# Fitting a minibinder to a ricin B lectin domain

A histidine stands on a strand at one side of this binding site, offering a ring for both packing and hydrogen bonding on a surface otherwise rich in aliphatic side chains. The target is a ricin B lectin domain-containing protein from Streptomyces, and the binder is a 75-residue minibinder that meets it with two helices and a trailing loop. All structures and binding changes described here are computed predictions, not experimental observations.

Target sequence: MAALSAAFLTATPAAHAAHAHANQQGASPVGSFVLANAGQHKVLCADPNSNRATVEPLTANIDPYCLWRQNGSDNQLTMYSPAKRMVLSLSHSKPFSNGEQVFLEPGTGASYQQWHWGHSGGSGLIGLPLLAYDDQDFNLNAHNGYATITRSNQPTRQDQSWSTISVG

Starting binder: SEDEERKARGWEMFLQEARKLFKAQALAKRFVRRKYGNSKKGRKLLRKIDKIAEKILKALHKKFDPDEPYDGDDD

Here is the predicted structure of the unmutated complex.
């Protein structure tokens, strides 16, 4: 699947430099991070007991299942959970519906396992939407303790807004 | 609106301070691991650093995000 890696690299405009301050998740963070949701005030986690993605309270002793690594560019990326050894994934290609669950699945390079950071107006600590690569009318959302996808809003709603916090 | 903007600014400030806390916590733990390795004293100090960090994080939450339930309420 070498073509997947080349597609990630060739699809990378340098948008990361314009919007993330030095402290924010931009293209290619080398370390692990948590993804904080502005609506639920919680962080994205890979549930250790199921293949669902959840949101859980942020703690200072961070649960390894709440740590993520980004592979690829901000315009085409996978979001990898080292503790789960899986990627953040939808279960199928478009079409999508509001409220569909988001899962952890073994990475295959499938387009429905790829994401795209949306663009915001440069506010420093305001989160960004994480868009489904297959259909950018949908983005990652937090609802009732779980990650789902929902139709993208303009402006982005708080429960569709994610901030990276580097750890370690 | 005004209330939503206030909560968003509080959340942003909370995250900014949390980043500083996590950086300080990581540096302190790295120092303890380098100095004391896997000794009993090292493990005790690592646990103490984590407890202090958690207390500070709870205080940051109360200061900057007081309208949301803190640490245990939402799980």
């Amino acid at each position: 699947m070498a073509a997947l890696s080349a597609a990630f690299l060739t699809a990378t405009p340098a948008a990361h430099a314009a919007h993330a301050h030095a402290n924010q998740q931009g293209a290619s963070p080398v370390g692990s991070f948590v993804l904080a949701n502005a609506g639920q005030h919680k962080v994205l986690c890979a549930d250790p007991n199921s293949n669902r993605a959840t949101v859980e309270p942020l703690t200072a002793n961070i649960d390894p299942y709440c740590l993520w690594r980004q592979n690829g560019s901000d315009n085409q990326l996978t979001m990898y959970s080292p503790a789960k050894r899986m990627v953040l994934s939808l279960s199928h290609s478009k079409p999508f519906s509001n409220g569909e669950q988001v899962f952890l699945e073994p990475g295959t390079g499938a387009s429905y396992q790829q994401w795209h950071w949306g663009h915001s107006g440069g506010s420093g600590l305001i989160g960004l939407p994480l868009l489904a690569y297959d259909d950018q009318d949908f983005n990652l959302n937090a609802h009732n303790g779980y990650a789902t996808i929902t139709r993208s809003n303009q402006p982005t709603r708080q429960d569709q807004s994610w901030s990276t916090i580097s750890v370690g | 609106s005004e209330d939503e903007e206030r909560k968003a600014r509080g959340w942003e400030m909370f995250l900014q301070e949390a980043r500083k806390l996590f950086k300080a916590q990581a540096l302190a733990k790295r120092f303890v691991r380098r100095k004391y390795g896997n000794s009993k004293k090292g493990r005790k100090l690592l646990r103490k650093i984590d407890k202090i960090a958690e207390k500070i994080l709870k205080a940051l939450h109360k200061k900057f995000d007081p309208d949301e339930p803190y640490d245990g309420d939402d799980d």

Each variant is made from, and compared with, the best design so far, called the incumbent.

## 1. D74W

Suppose someone swaps in D74W. Is that an upgrade for predicted binding?

No, more of a wash, and the starting design stays. Binder D74, in the trailing loop, has no lasting contact with the target, and tryptophan only grazes target R157. The binder shifts, and its L15 loses contact with target A36. The large ring seems to find little to rest against.

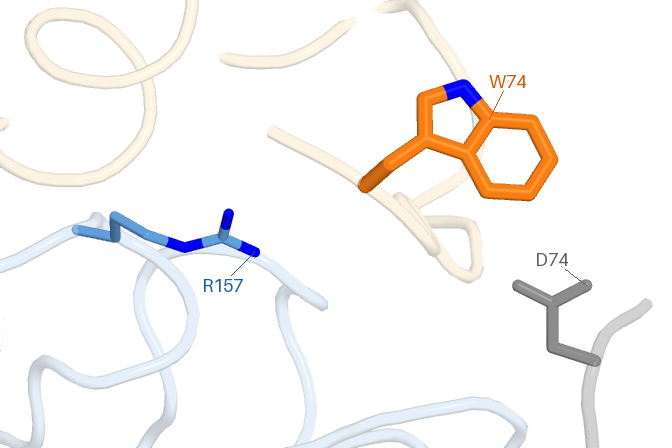
D74W near target R157, with the old binder laid onto the new pose, the old side chain gray, the new one orange and the target's residues blue. These views use one predicted model apiece and draw its polar contacts as dashes; the description keeps to bonds found in a majority of the models.

## 2. Q25K

Does Q25K make the binder bind better in the model?

Yes, predicted binding goes up, and this variant becomes the incumbent. In helix 1, glutamine rests against target A60 and hydrogen-bonds to its backbone. Lysine gives up the packing, keeps the bond and adds one to target N61. The backbone of binder D50 also bonds to N61, while binder E54 leaves target T59. Better hydrogen bonding around this target loop probably explains the gain.

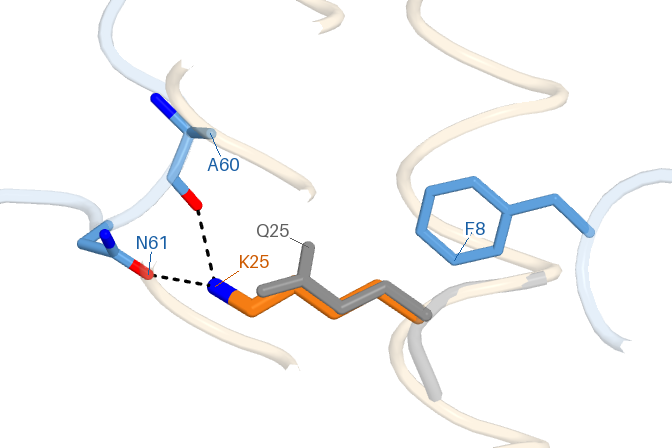
Q25K with target A60 and N61, the old binder laid onto the new pose.

## 3. R6E, F22V and D65M

Might R6E, F22V and D65M together make a weaker predicted binder?

Not weaker, just about equivalent in the model, so none is kept. Binder position 6, in helix 1, has no steady partner either way. Farther along, F22 lies against target L58, A60, I62, I165 and V167, of which valine reaches only V167. In the loop, methionine keeps aspartate's packing against target H41 but not its hydrogen bond. The pose shifts, binder E68 bonds to H41, and binder E4 gains a backbone bond to target Q158. Gains and losses may be cancelling.

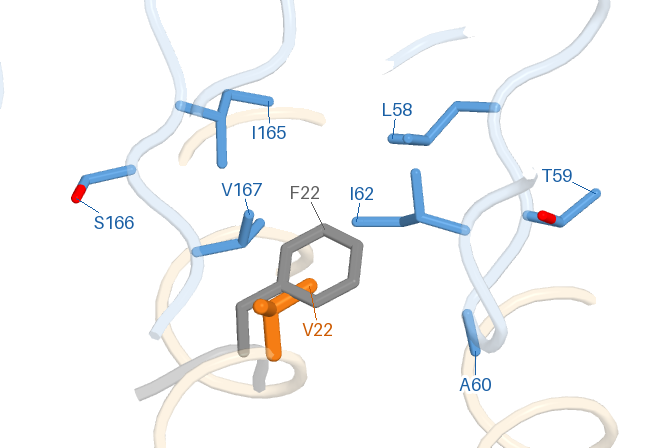
F22V among target L58, A60, I62, I165 and V167.

## 4. W11T, E12P and L21I

True or false: W11T, E12P and L21I would favor predicted binding over the incumbent?

False; modelled binding is far worse, and these helix 1 mutations are dropped. W11 lies against target A38 and H41, whereas threonine keeps A38, loses H41 and hydrogen-bonds to target Q158. Proline, like the glutamate it replaces, only skims the target around I126, and position 21 stays out of contact. The binder shifts, and its E68 also leaves H41, although F14 moves against it. Losing the indole and putting proline in a helix are both plausible costs, which this variant cannot separate.

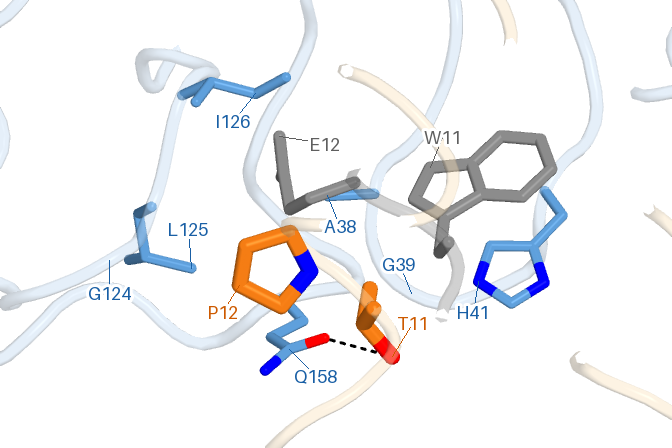
W11T and E12P with target A38, H41, I126 and Q158.

## 5. K23R

Say K23R goes in. Does the model see an upgrade?

No, predicted binding is about level, and K23 stays. Neither lysine nor arginine holds a target contact from this spot in helix 1, and the positive charge is unchanged.

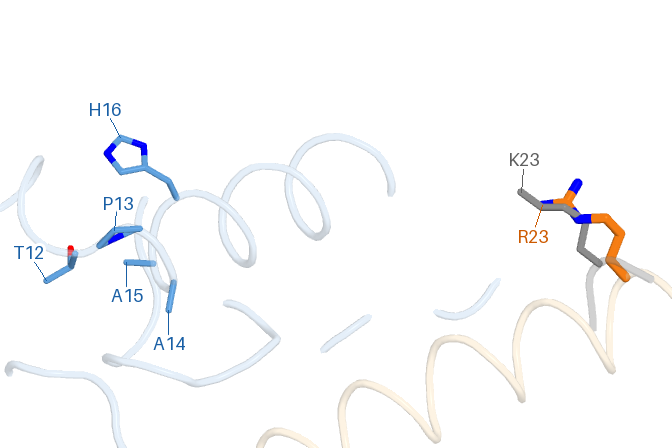
K23R with the target stretch from T12 to H16.

## 6. D71E

Does D71E improve computed binding?

No, it stays about the same, and the incumbent holds. Aspartate in the binder's loop just brushes target P57, and the longer glutamate settles against it. That closer fit apparently adds little alone.

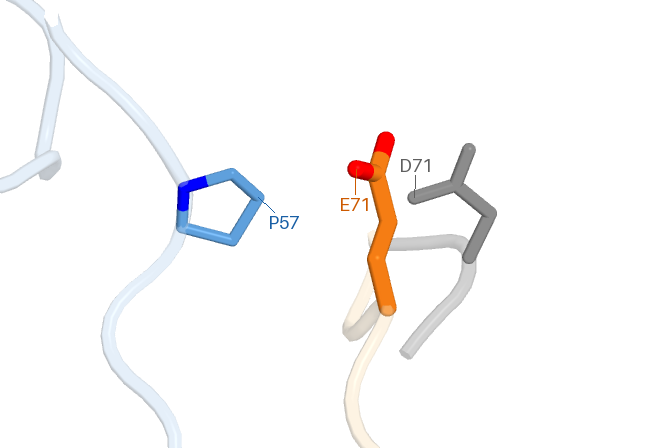
D71E beside target P57.

## 7. W11H, F22N and K25N

Could W11H, F22N and K25N leave the binder weaker in the model?

Yes, it is predicted to be far weaker, and the variant is set aside. In the incumbent's helix 1, W11 meets target A38 and H41, F22 covers the hydrophobic patch around target I62, and K25 bonds to target A60 and N61. The variant cannot be placed reliably, so its contacts are unknown. Smaller, more polar replacements for both aromatics may remove too much packing, but no single mutation can be blamed.

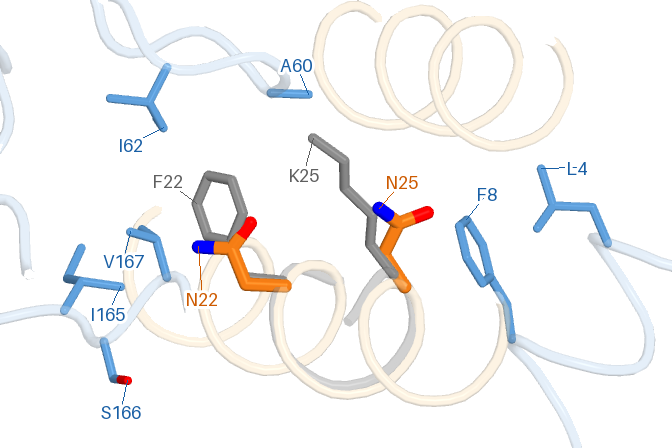
F22N and K25N, laid onto the earlier design's pose, with target A60, I62, I165 and V167.

## 8. R19L, E54T and L57I

Is it true that R19L, E54T and L57I would favor modelled binding?

No, they are predicted to disfavor it, and none carries forward. In helix 1, leucine keeps R19's contact with target I165 but loses its hydrogen bond to the backbone of target T164. In helix 2, threonine trades E54's packing and backbone bond at target A60 for a bond to target N61. Isoleucine touches target L58, T59 and A60, as L57 does. Binder Q16 and H61 gain contacts, but the lost bonds, or two beta-branched residues in a helix, may cost more.

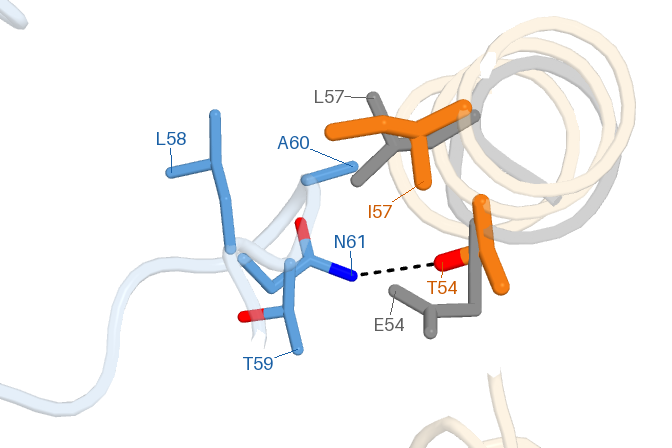
L57I and E54T along target L58, T59, A60 and N61.

## 9. Q16Y, A53M and L57I

Suppose Q16Y, A53M and L57I arrive together. Is that a predicted upgrade?

No, a downgrade, so the incumbent stands. Position 16 in helix 1 remains without a steady partner. In helix 2, position 53 still only grazes target A60, and position 57 keeps target L58, T59 and A60. Binder W11 and H61 even gain contacts, so the contacts do not explain the decline. L57I is shared with the previous variant, which makes it a suspect without isolating it.

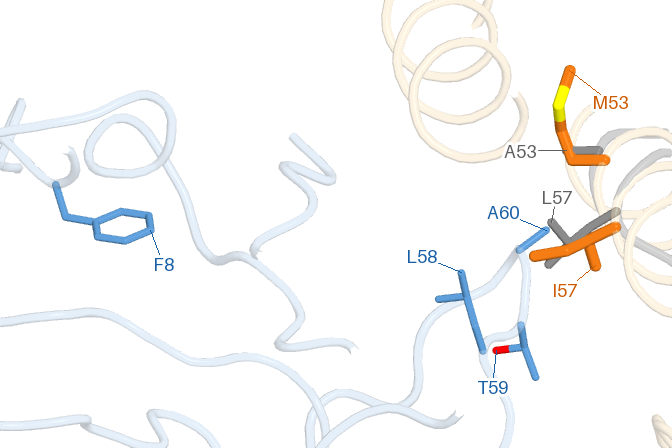
L57I and A53M with target L58, T59 and A60.

## 10. K23N

Is the binder expected to bind better with K23N?

No, about the same, and lysine is retained. Asparagine also finds no lasting partner from this helix 1 position, though binder E54 gains a hydrogen bond to target N61. The charge here appears to matter little.

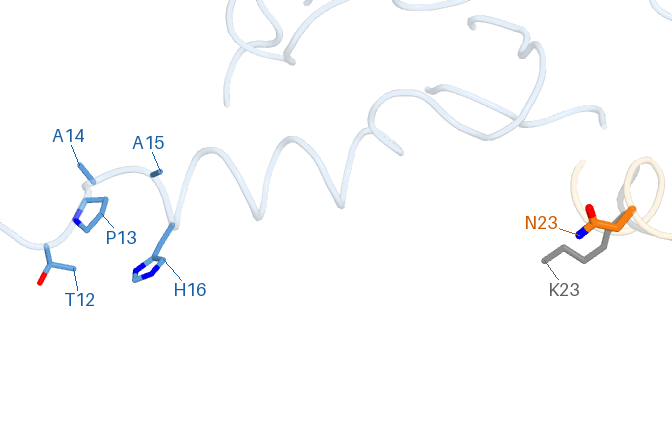
K23N with target T12, P13, A14, A15 and H16.

## 11. D65M

Might D65M on its own weaken predicted binding?

It strengthens it, in fact, and this variant becomes the incumbent. Aspartate in the binder's loop both touches and hydrogen-bonds to target H41. Methionine keeps the packing, and binder E68 takes over the bonding. Binder W11 and E12 also gain bonds to the backbone of target N37 and I126, respectively. The histidine seems to suit a flexible nonpolar neighbor with a polar partner nearby. In variant 3, this benefit may have masked a cost of F22V.

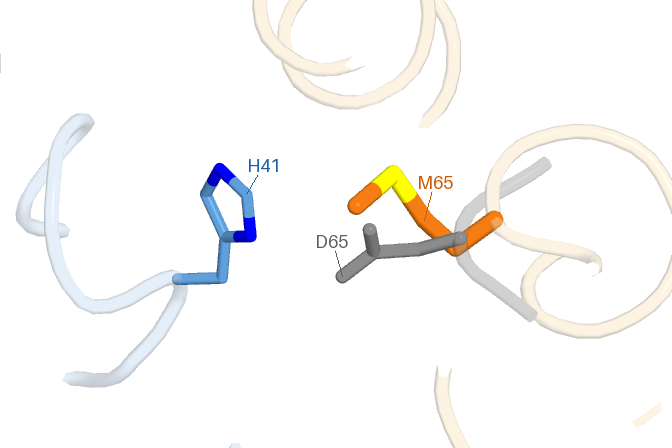
D65M beside target H41.

## 12. E4D

True or false: the model favors E4D over the incumbent?

False; predicted binding is essentially unaffected, and E4 stays. Near the start of helix 1, either acid makes only glancing contact with target Q158, so shortening the side chain probably forfeits little.

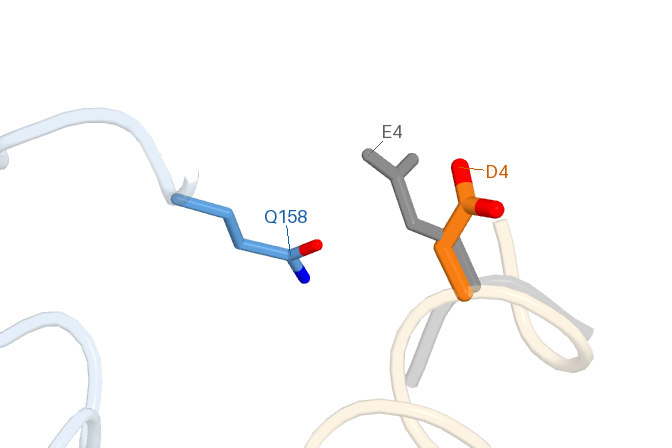
E4D near target Q158.

## 13. L57F

What if someone swaps in L57F? Is that a step up for computed binding?

No, more of a draw, and leucine remains. Both side chains reach from helix 2 to target L58, T59 and A60. Binder W11 and E12 gain packing, while binder F14 loses target L58 and binder D50 loses target N61. The ring seems to fit through adjustments that offset one another.

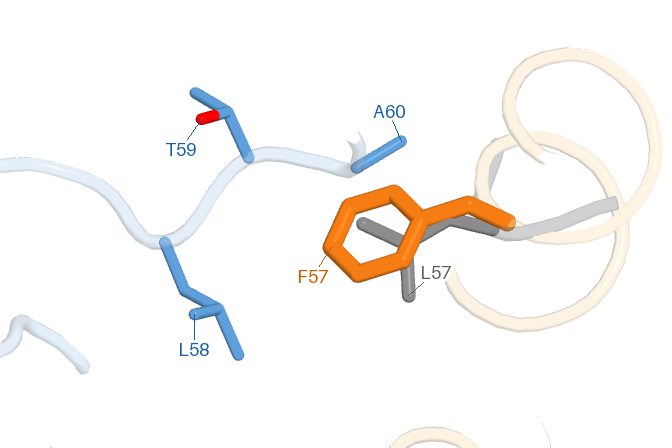
L57F with target L58, T59 and A60, the old binder laid onto the new pose.

## 14. E12W, F22V and M65H

Do E12W, F22V and M65H raise predicted binding?

No, it falls sharply, and all are discarded. In helix 1, tryptophan still touches target I126 but exchanges E12's bond to that backbone for packing and a bond at target H19. Valine again keeps only target V167 from the patch F22 covers. In the loop, histidine replaces methionine against target H41. Elsewhere, binder W11 and D50 lose hydrogen bonds. Uncovering the patch without methionine to compensate is a plausible cause, though the mutations are not separated.

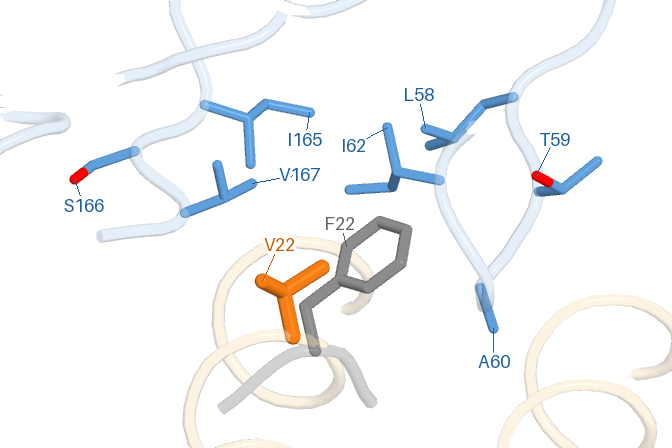
F22V with target L58, A60, I62, I165 and V167.

## 15. R19E, E54K and D71E

Would R19E, E54K and D71E make this a weaker binder in the model?

Not weaker; it is predicted to be stronger, and all three enter the incumbent. In helix 1, E19 keeps arginine's contact with target I165, adds S166, and bonds to the target backbone at S166 instead of T164. In helix 2, K54 stays against target A60 without glutamate's hydrogen bond. Loop position 71 meets target P57 either way. Since D71E alone makes little difference in variant 6, one or both charge reversals probably contribute, though neither is tested alone.

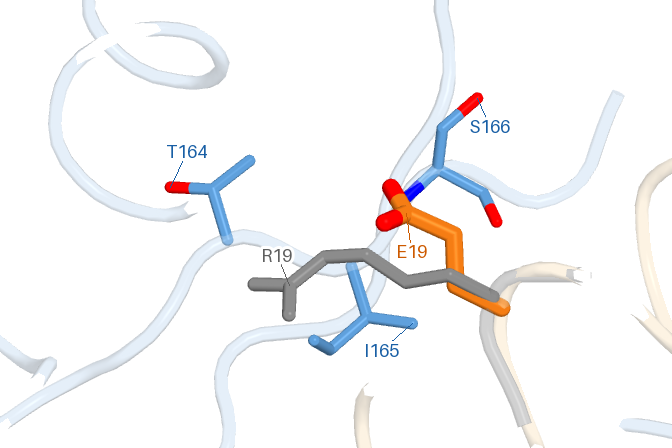
R19E with target T164, I165 and S166, the old binder laid onto the new pose.

## 16. F22Y, A53W and E68Q

True or false: F22Y, A53W and E68Q would favor computed binding?

False; they disfavor it, and the incumbent stays. In helix 1, tyrosine keeps most of F22's partners and bonds to the backbone of target T59, but loses target I165. Tryptophan in helix 2 only skims target A60, as alanine does, and glutamine in the loop preserves E68's packing and bond at target H41. Binder L57 loses target L58. A hydroxyl in the hydrophobic patch, or added bulk nearby, may disturb the fit.

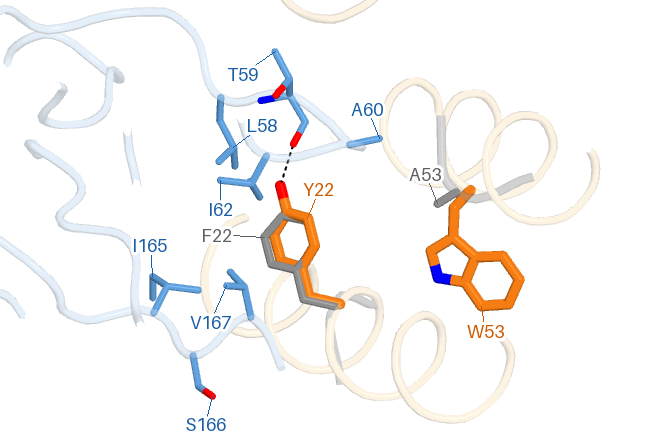
F22Y and A53W with target L58, T59, A60, I62, I165 and V167.

## 17. E12K

Suppose E12K is introduced. Does predicted binding get an upgrade?

No, it is a wash, and glutamate stays. From helix 1, E12 rests against target L125 and I126, while lysine hardly reaches L125. Neither that packing nor the negative charge seems essential.

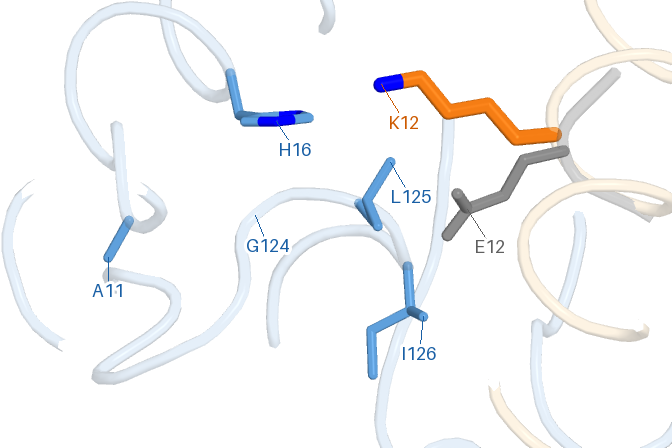
E12K near target G124, L125 and I126.

## 18. E12G

Does E12G give better modelled binding?

No, it is about the same, and the incumbent is unchanged. Removing this helix 1 side chain reduces its packing against target L125 and I126 to a faint touch on I126. This suggests that the large losses in variants containing E12P or E12W do not come simply from the missing glutamate.

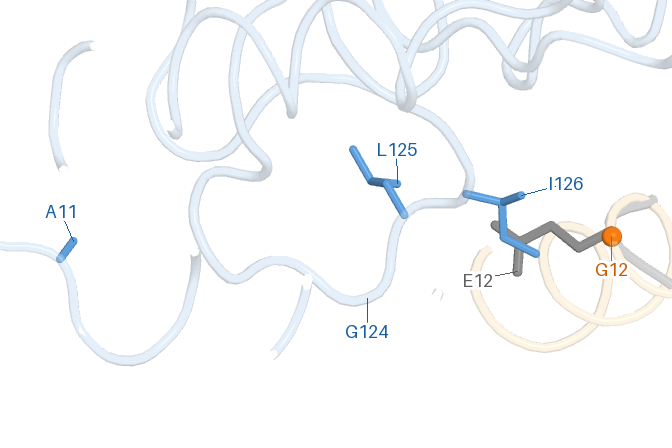
E12G near target G124, L125 and I126.

## Which design ranks highest?

Variant 15 does. It carries R19E, Q25K, E54K, D65M and D71E, and its predicted binding is far better than the start's, with a confidently modelled interface.

Final binder: SEDEERKARGWEMFLQEAEKLFKAKALAKRFVRRKYGNSKKGRKLLRKIDKIAKKILKALHKKFMPDEPYEGDDD

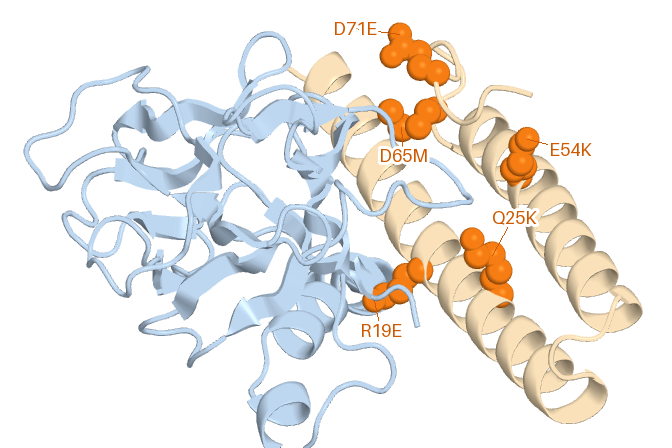
The whole final complex, with the target pale blue, the binder pale orange and the side chains that differ from the start as orange spheres.

## What does this target want from a binder?

The predictions favor a hydrophobic center. Binder F22 spans target L58, A60, I62, I165 and V167, supported by binder F14, L15 and L57, while binder W11 lies against target A38 and H41. Phenylalanine at 22 and tryptophan at 11 look worth keeping, although both are changed only alongside other mutations. Position 57 accepts leucine or phenylalanine.

Around that center, the predictions favor lysine at binder position 25, bonding to target A60 and N61, and methionine at 65 against target H41, with binder E68 supplying the hydrogen bond. Each of those two mutations improves predicted binding alone, whereas binder E19, K54 and E71 are favored as a set. Binder positions 4, 12, 23 and 74 are indifferent to the single mutations tried.

The predictions generally disfavor combinations that shrink the aromatic anchors or make them more polar, put proline in helix 1, or bring beta-branched residues to positions 54 and 57 of helix 2. Bulk at binder position 53 gains no real contact and appears only in variants predicted to bind worse.